Mutating a minibinder against a bacterial rhodanese domain-containing protein

Target, a bacterial rhodanese domain-containing protein or one domain of it: MKAFDVAIGATGLSLEVARREGFDAVEAIAAQADRAHFIPNQAMMFMNLVVDRSTRRILGLQGYGKMGDGVLARINAVAGLLGKGAIISDISNLELAYAPPFSNAVDVLNTAGNIADNLVSGRLKTVTIEEFSAWMEGKEDHPDWIALDLRHSKEAAPWVEKYGDKWLSIPYDEVRSRHNELPREKCIILICNAGTRSYEIQRFLDAMGFERLMVLPGGLNVIRRIRPTWWVE

Starting binder, 79 residues: HTLPAREEFEITTSDTFPQDVVERALAELGVPDADILAVAPDGDTTYALFRHDGRLFGLAVTVLDEKTGRKRVTSHRIT

The two are predicted to dock like this:
Amino acid sequence: MKAFDVAIGATGLSLEVARREGFDAVEAIAAQADRAHFIPNQAMMFMNLVVDRSTRRILGLQGYGKMGDGVLARINAVAGLLGKGAIISDISNLELAYAPPFSNAVDVLNTAGNIADNLVSGRLKTVTIEEFSAWMEGKEDHPDWIALDLRHSKEAAPWVEKYGDKWLSIPYDEVRSRHNELPREKCIILICNAGTRSYEIQRFLDAMGFERLMVLPGGLNVIRRIRPTWWVE
Amino acid sequence: HTLPAREEFEITTSDTFPQDVVERALAELGVPDADILAVAPDGDTTYALFRHDGRLFGLAVTVLDEKTGRKRVTSHRIT
Repeated sequence: MKAFDVAIGATGLSLEVARREGFDAVEAIAAQADRAHFIPNQAMMFMNLVVDRSTRRILGLQGYGKMGDGVLARINAVAGLLGKGAIISDISNLELAYAPPFSNAVDVLNTAGNIADNLVSGRLKTVTIEEFSAWMEGKEDHPDWIALDLRHSKEAAPWVEKYGDKWLSIPYDEVRSRHNELPREKCIILICNAGTRSYEIQRFLDAMGFERLMVLPGGLNVIRRIRPTWWVE
Repeated sequence: HTLPAREEFEITTSDTFPQDVVERALAELGVPDADILAVAPDGDTTYALFRHDGRLFGLAVTVLDEKTGRKRVTSHRIT
């Protein structure tokens, strides 16, 4: 359906409706380019996959992006599976008909399925985007929170300058050698562009004995679309 | 209870998070209980898909003035 400048689609239940219906529902948020990186005019596609934690059943999918046919095709693929009792692994392993040799090896739907699996298994712990935004805006006080920016130091530098003691910069490749710089008494919110490197670092720091770790789901790619007042240009 | 096929009006709200903006717009539209099916922020505009009274609608909430919080709400029946 395309009523505006962006394509938006939904099938099944939203997170809120699923919870109101009594499901123990979780939402996997994936943001990914719709084409191989070497192709010009790539567009970001955003998918919210709603799953039942207890049964691993797929409850719904919402998607948006500027590539309307790509969004609709993925919504329809999942709609076709909902009536058959599809579970997370059916999404993680889904094969799409137009996967040419130069496409991403993992589709945005496959990524959403993998994120859902990590959430349900407890391997991934996230802060909600709403909670994070409220903290960044000063509307909620969390003196025990700190953001760890895993991006290249040049990308993180303006954020460190603006937010001072709230925002730390350790690039992804340096965390393994520098993890002893991190405060173990704080809740560390792991941030990258898409959330994938943040998940990997969450697993590493967990193994190093850090007890309070959360990933910002979808990373700064999702936050950028919201255009928050606290965004750093 | 019954929404027109098209509505357009302005609201003023300090809400900035897309879910809150959509919920505020639906309340001002007179349908705070509508089922929000999807929310899609894109620049100055937050798009949503909602269902009310068995009908499907598109919603757009566009920021007109960031300082005052003025926004334009547009609603269109789809089905």

In the starting model, the binder's strands cover a largely hydrophobic site. Binder A38 and A40, on strand 2, rest on a patch formed by target strand residues I8, Q62 and Y64, while binder Y47, A60 and H76 gather around F4 in a target loop. Nearby, binder D42 forms salt bridges with target K66 and R225.

All structures and outcomes here come from computation, not from measured binding. Each candidate is built on the best design so far, the incumbent, and compared with it. Mutations always refer to the binder.

1. The complex with the binder bearing L37W+A48K is predicted to be looser than with the incumbent, the starting design. L37 on strand 2 only grazes target A10, S14 and Q62, and A48 on strand 3 grazes target I8. The candidate has no reliable pose, so its contacts are unknown. A bulky indole or a new charge may fit poorly here, and neither is kept.

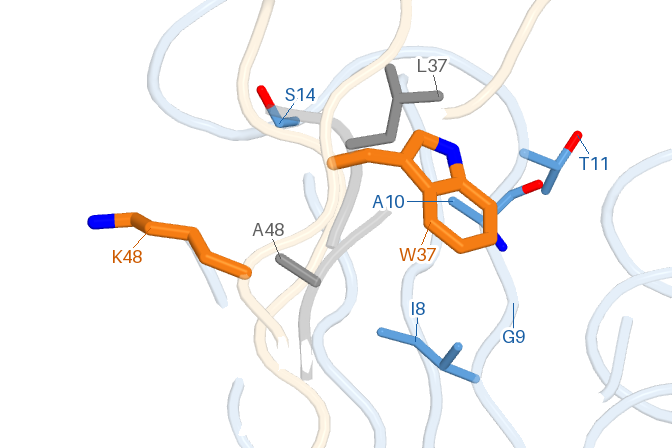
L37W+A48K laid onto the incumbent's pose, with old side chains in gray, new ones in orange, and target I8, G9, A10, T11 and S14 in blue. Dashes in these pictures mark polar contacts in a single prediction; the text follows the consensus of the predictions, so the two can differ.

2. The P41F+L56Y variant is predicted to bind worse and is dropped. P41 on strand 2 sits against target Y64, R225 and I226, and L56 on strand 4 against target M1. The mutant cannot be placed with confidence. Phenylalanine may be too large for the proline's niche, though the tyrosine could also be responsible.

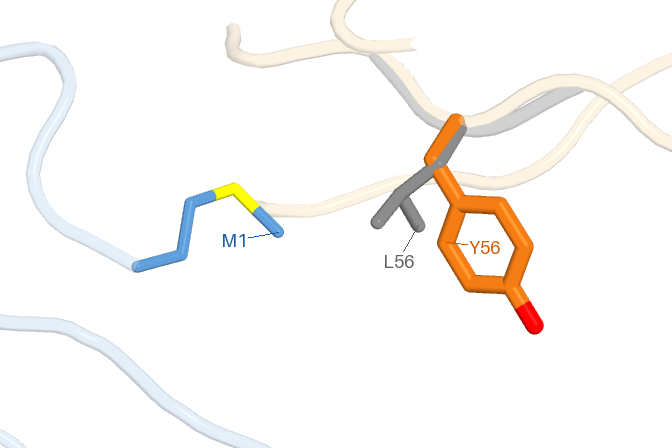
L56Y laid onto the incumbent's pose, beside target M1.

3. With D44N+G58L, the candidate likely ranks alongside the incumbent in computed binding. Loop residue 44 skims target R227 with or without its charge. On strand 4, leucine turns glycine's marginal contact with target F4 into real packing, but no advantage follows and the incumbent stays.

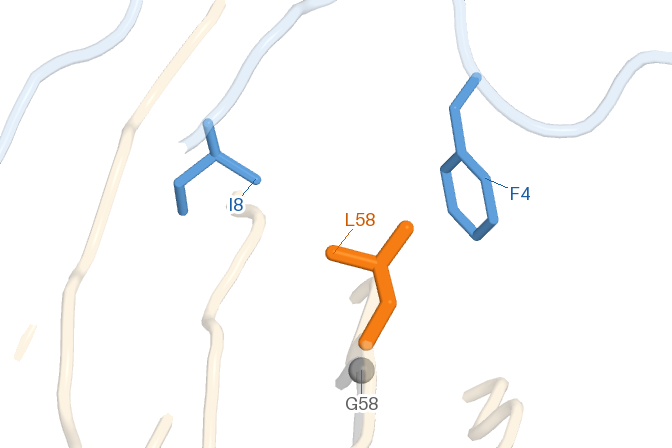
G58L with target F4 and I8.

4. Relative to the incumbent, E23H+L49P makes the modelled interaction weaker. E23 on helix 1 lies near the like-charged target E16, and L49 on strand 3 leans on target M1. No dependable pose emerges. Proline lacks the backbone NH that strands use to pair, so damage to the sheet could outweigh any relief of repulsion. Both mutations are discarded.

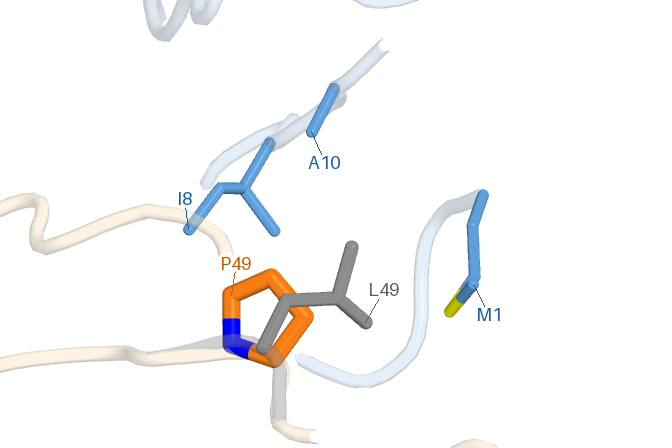
L49P laid onto the incumbent's pose, near target M1, I8 and A10.

5. If L49G goes ahead, the incumbent is expected to remain the better binder, so leucine stays. Glycine removes the side chain that meets target M1, and the binder's placement becomes uncertain. This single mutation suggests that position 49 needs hydrophobic bulk, a good strand former, or both, which also fits the proline result.

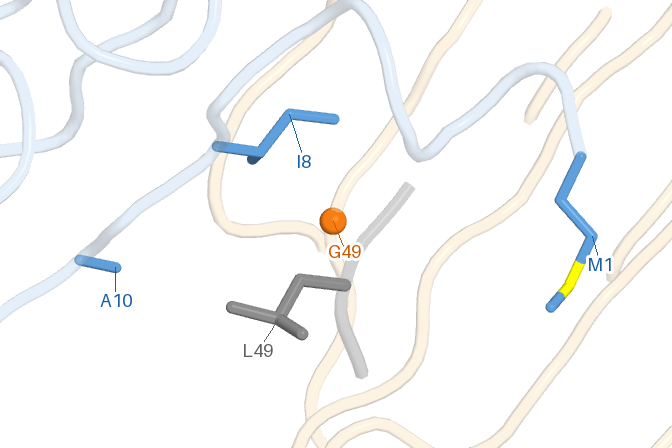
L49G with target M1, I8 and A10.

6. D35E has no clear effect on predicted binding and is not kept. D35 on strand 2 only brushes target R20, and the longer glutamate finds no lasting partner. A hydrogen bond appears between the backbone of binder P41 and target R225, without evident benefit.

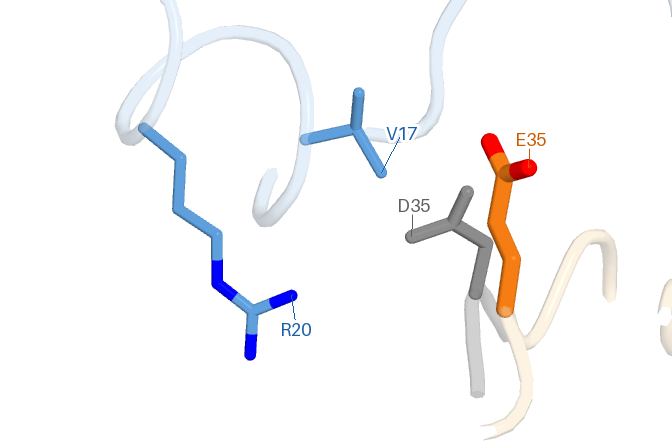
D35E with target V17 and R20.

7. The modelled complex bearing E23Y+G58F is likely about as tight as the incumbent's. Y23 replaces the like-charge pairing with a hydrogen bond to target E16, and F58 reaches target A3, F4 and I8, where glycine hardly met F4. Both look helpful, so the contacts do not explain the tie. The incumbent stands.

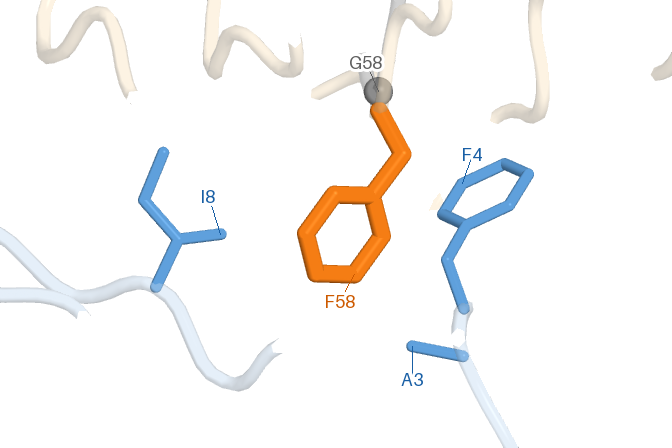
G58F with target A3, F4 and I8.

8. The G58P variant is predicted to bind about as well as the incumbent and is set aside. Proline settles against target F4 more fully than glycine does, and binder T74 also gains contact with that ring. Leucine, phenylalanine and proline have each added packing here without a gain, suggesting that position 58 is permissive.

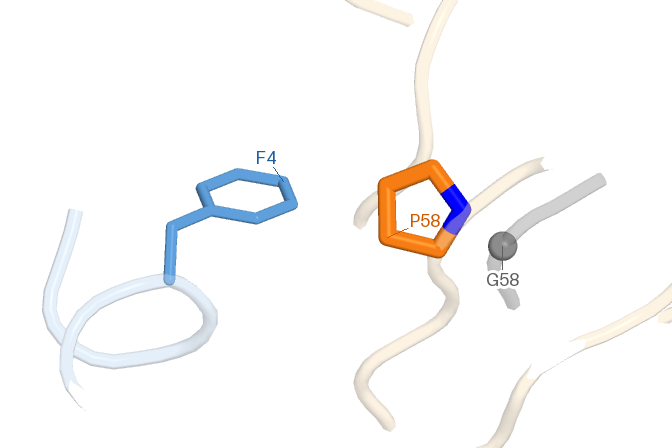
G58P with target F4.

9. With A40F+H76L, the candidate ranks far above the incumbent in predicted binding and replaces it. A40 on strand 2 reaches only target I8 and Y64, whereas F40 also lies against target F46, N48, Q62 and G63. On strand 5, L76 keeps histidine's contact with target F4, now through a nonpolar side chain. Binder Y47 gains packing with target Y64, and binder T74 with target F4. The new ring plausibly fills space that alanine leaves empty, but the mutations arrive together and neither can take sole credit.

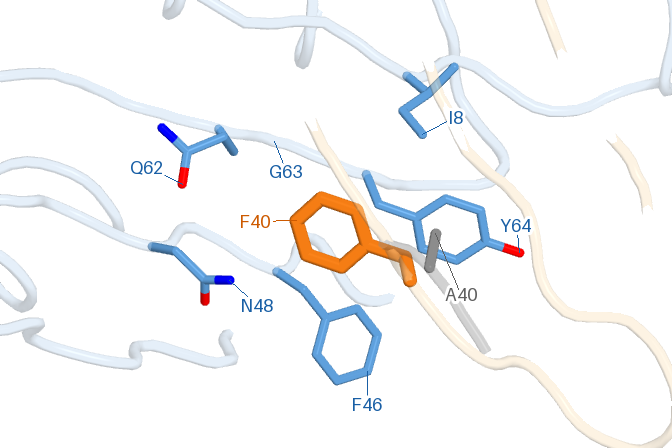
A40F with target I8, F46, N48, Q62, G63 and Y64.

10. Relative to the new incumbent, P41Y+D42L makes the predicted interaction far weaker and is rejected. On strand 2, P41 rests on target R225 and I226, while D42 hydrogen-bonds to target Y64 and pairs with target K66 and R225. The candidate has no trustworthy pose. Leucine cannot make those polar bonds, and an aromatic residue at 41 again accompanies a loss, so either mutation may contribute.

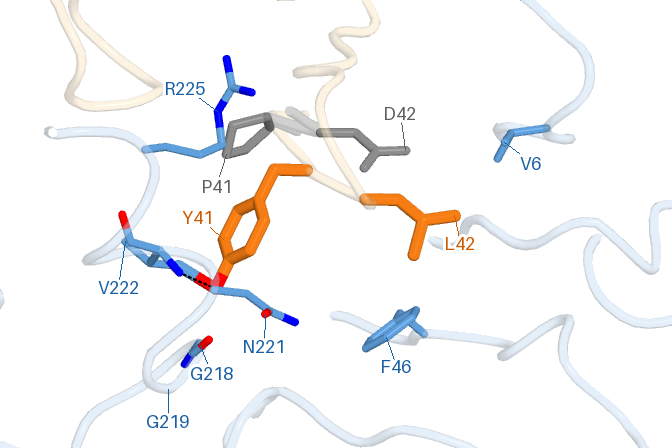
P41Y+D42L with target residues including V6, F46, N221, V222 and R225.

11. If F40L+L59F goes ahead, the incumbent is expected to be by far the better binder, so it stays. F40 spans the patch around target I8 and Y64, while L59 on strand 4 scarcely reaches target F4. The new contacts cannot be read reliably. Leucine may lack the reach and flat face of the ring, although added bulk at 59 could also disturb the binder.

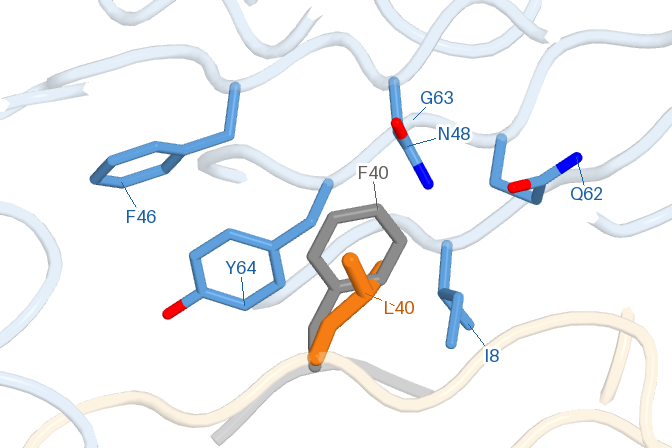
F40L with target I8, F46, N48, Q62, G63 and Y64.

12. F17N is strongly favorable for predicted binding and joins A40F+H76L in the incumbent. This loop residue's own contacts do not explain why: F17 by now only grazes target S133, and N17 only grazes target E130. Elsewhere, binder P41 gains a backbone hydrogen bond to target R225, binder D42 a salt bridge with target R227, and binder G43 a backbone-to-backbone hydrogen bond with target I226. Binder P18, F40 and P41 lose packing with target I226, F46 and R225, respectively. Perhaps the smaller, polar residue lets the binder settle into a better position.

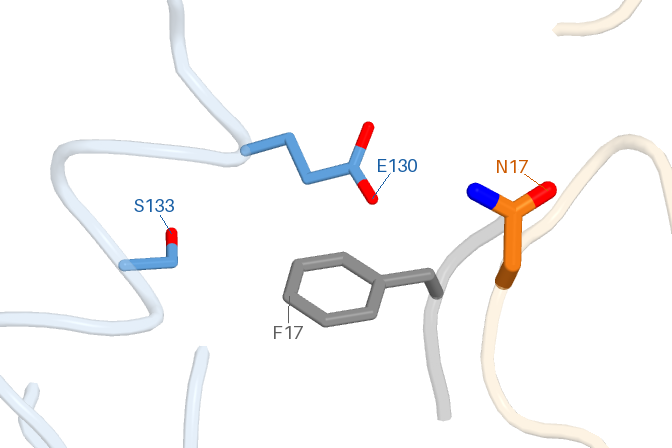
F17N with target E130 and S133.

13. The complex bearing F40M+G43E is predicted to be far looser than the incumbent's, and neither mutation is kept. F40 covers target I8, N48, Q62, G63 and Y64, and loop residue G43 bonds backbone to backbone with target R225 and I226. No convincing pose remains. Flexible methionine may be a poor substitute for a rigid ring, or glutamate may obstruct the close approach that glycine allows.

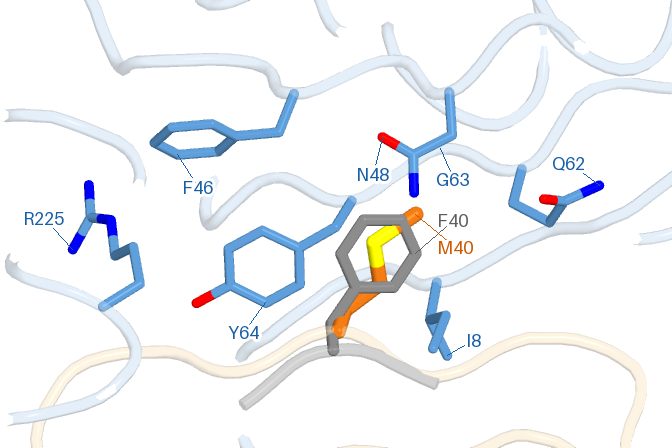
F40M with target I8, F46, N48, Q62, G63, Y64 and R225.

14. The A60M variant is expected to bind about as well as the incumbent, which stays. Alanine and methionine both meet target F4 from strand 4, so a methyl group appears sufficient and a longer chain merely tolerated.

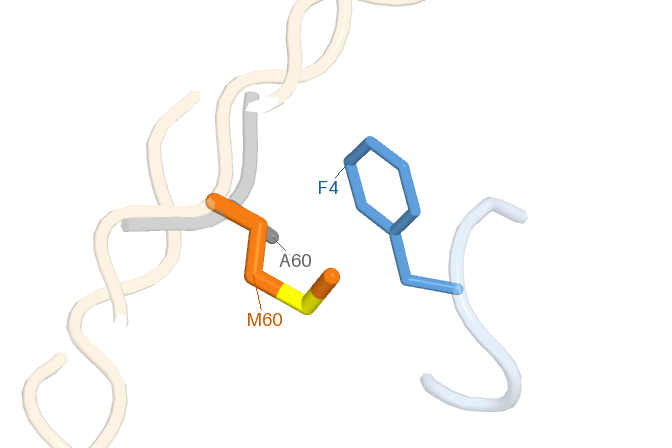
A60M with target F4.

15. With E66R, the candidate likely ranks level with the incumbent in predicted binding and is not adopted. Loop residue E66 pairs with target R227 in the starting model, but in the incumbent it only brushes target T229, as does arginine. Reversing the charge probably matters little because that salt bridge is already gone.

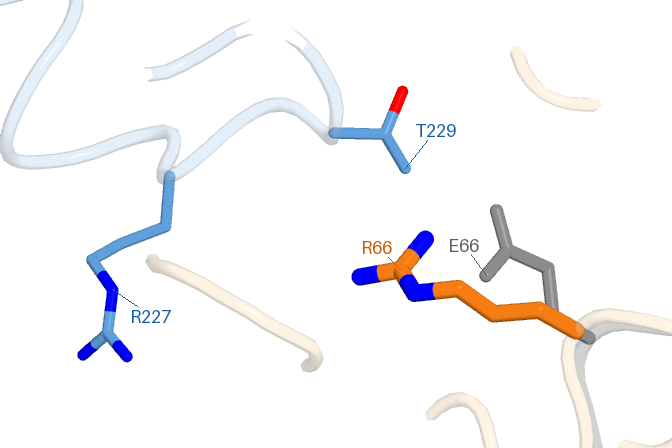
E66R with target R227 and T229.

The best design carries F17N+A40F+H76L, has a confidently modelled interface, and is predicted to bind far better than the start: HTLPAREEFEITTSDTNPQDVVERALAELGVPDADILAVFPDGDTTYALFRHDGRLFGLAVTVLDEKTGRKRVTSLRIT

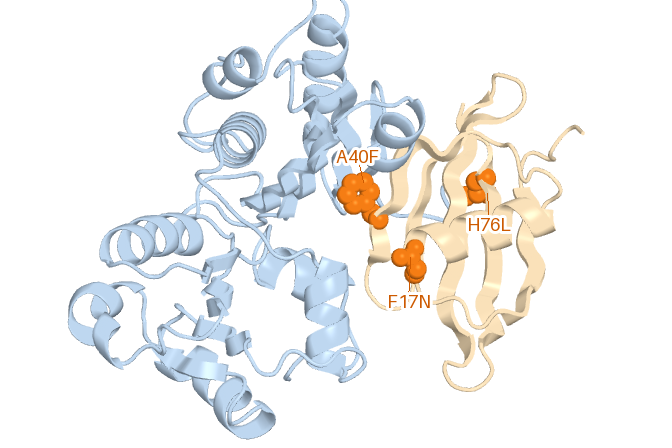
The whole final complex, with the target in pale blue, the binder in pale orange, and the side chains of F17N+A40F+H76L as orange spheres.

For this target, the predictions favor a hydrophobic sheet face with a polar edge. Binder F40, flanked by A38, supplies an aromatic ring for the patch around target I8, Q62 and Y64. Binder Y47, A60, T74 and L76 surround target F4 with largely nonpolar surface, and binder L49 now covers target I8 and G9. At the edge, the favored arrangement is binder P41, D42 and G43, offering an acid to target Y64, K66 and R227 and backbone hydrogen bonds to target R225 and I226. At binder position 17, small, polar asparagine is preferred to phenylalanine.

The predictions argue against glycine at binder position 49. They also disfavor proline there, aliphatic replacements for F40, aromatics at 41, leucine at 42 and glutamate at 43, although each of these is seen only beside another mutation. Extra bulk at 58 or 60 and charge changes at 44 or 66 bring no expected gain.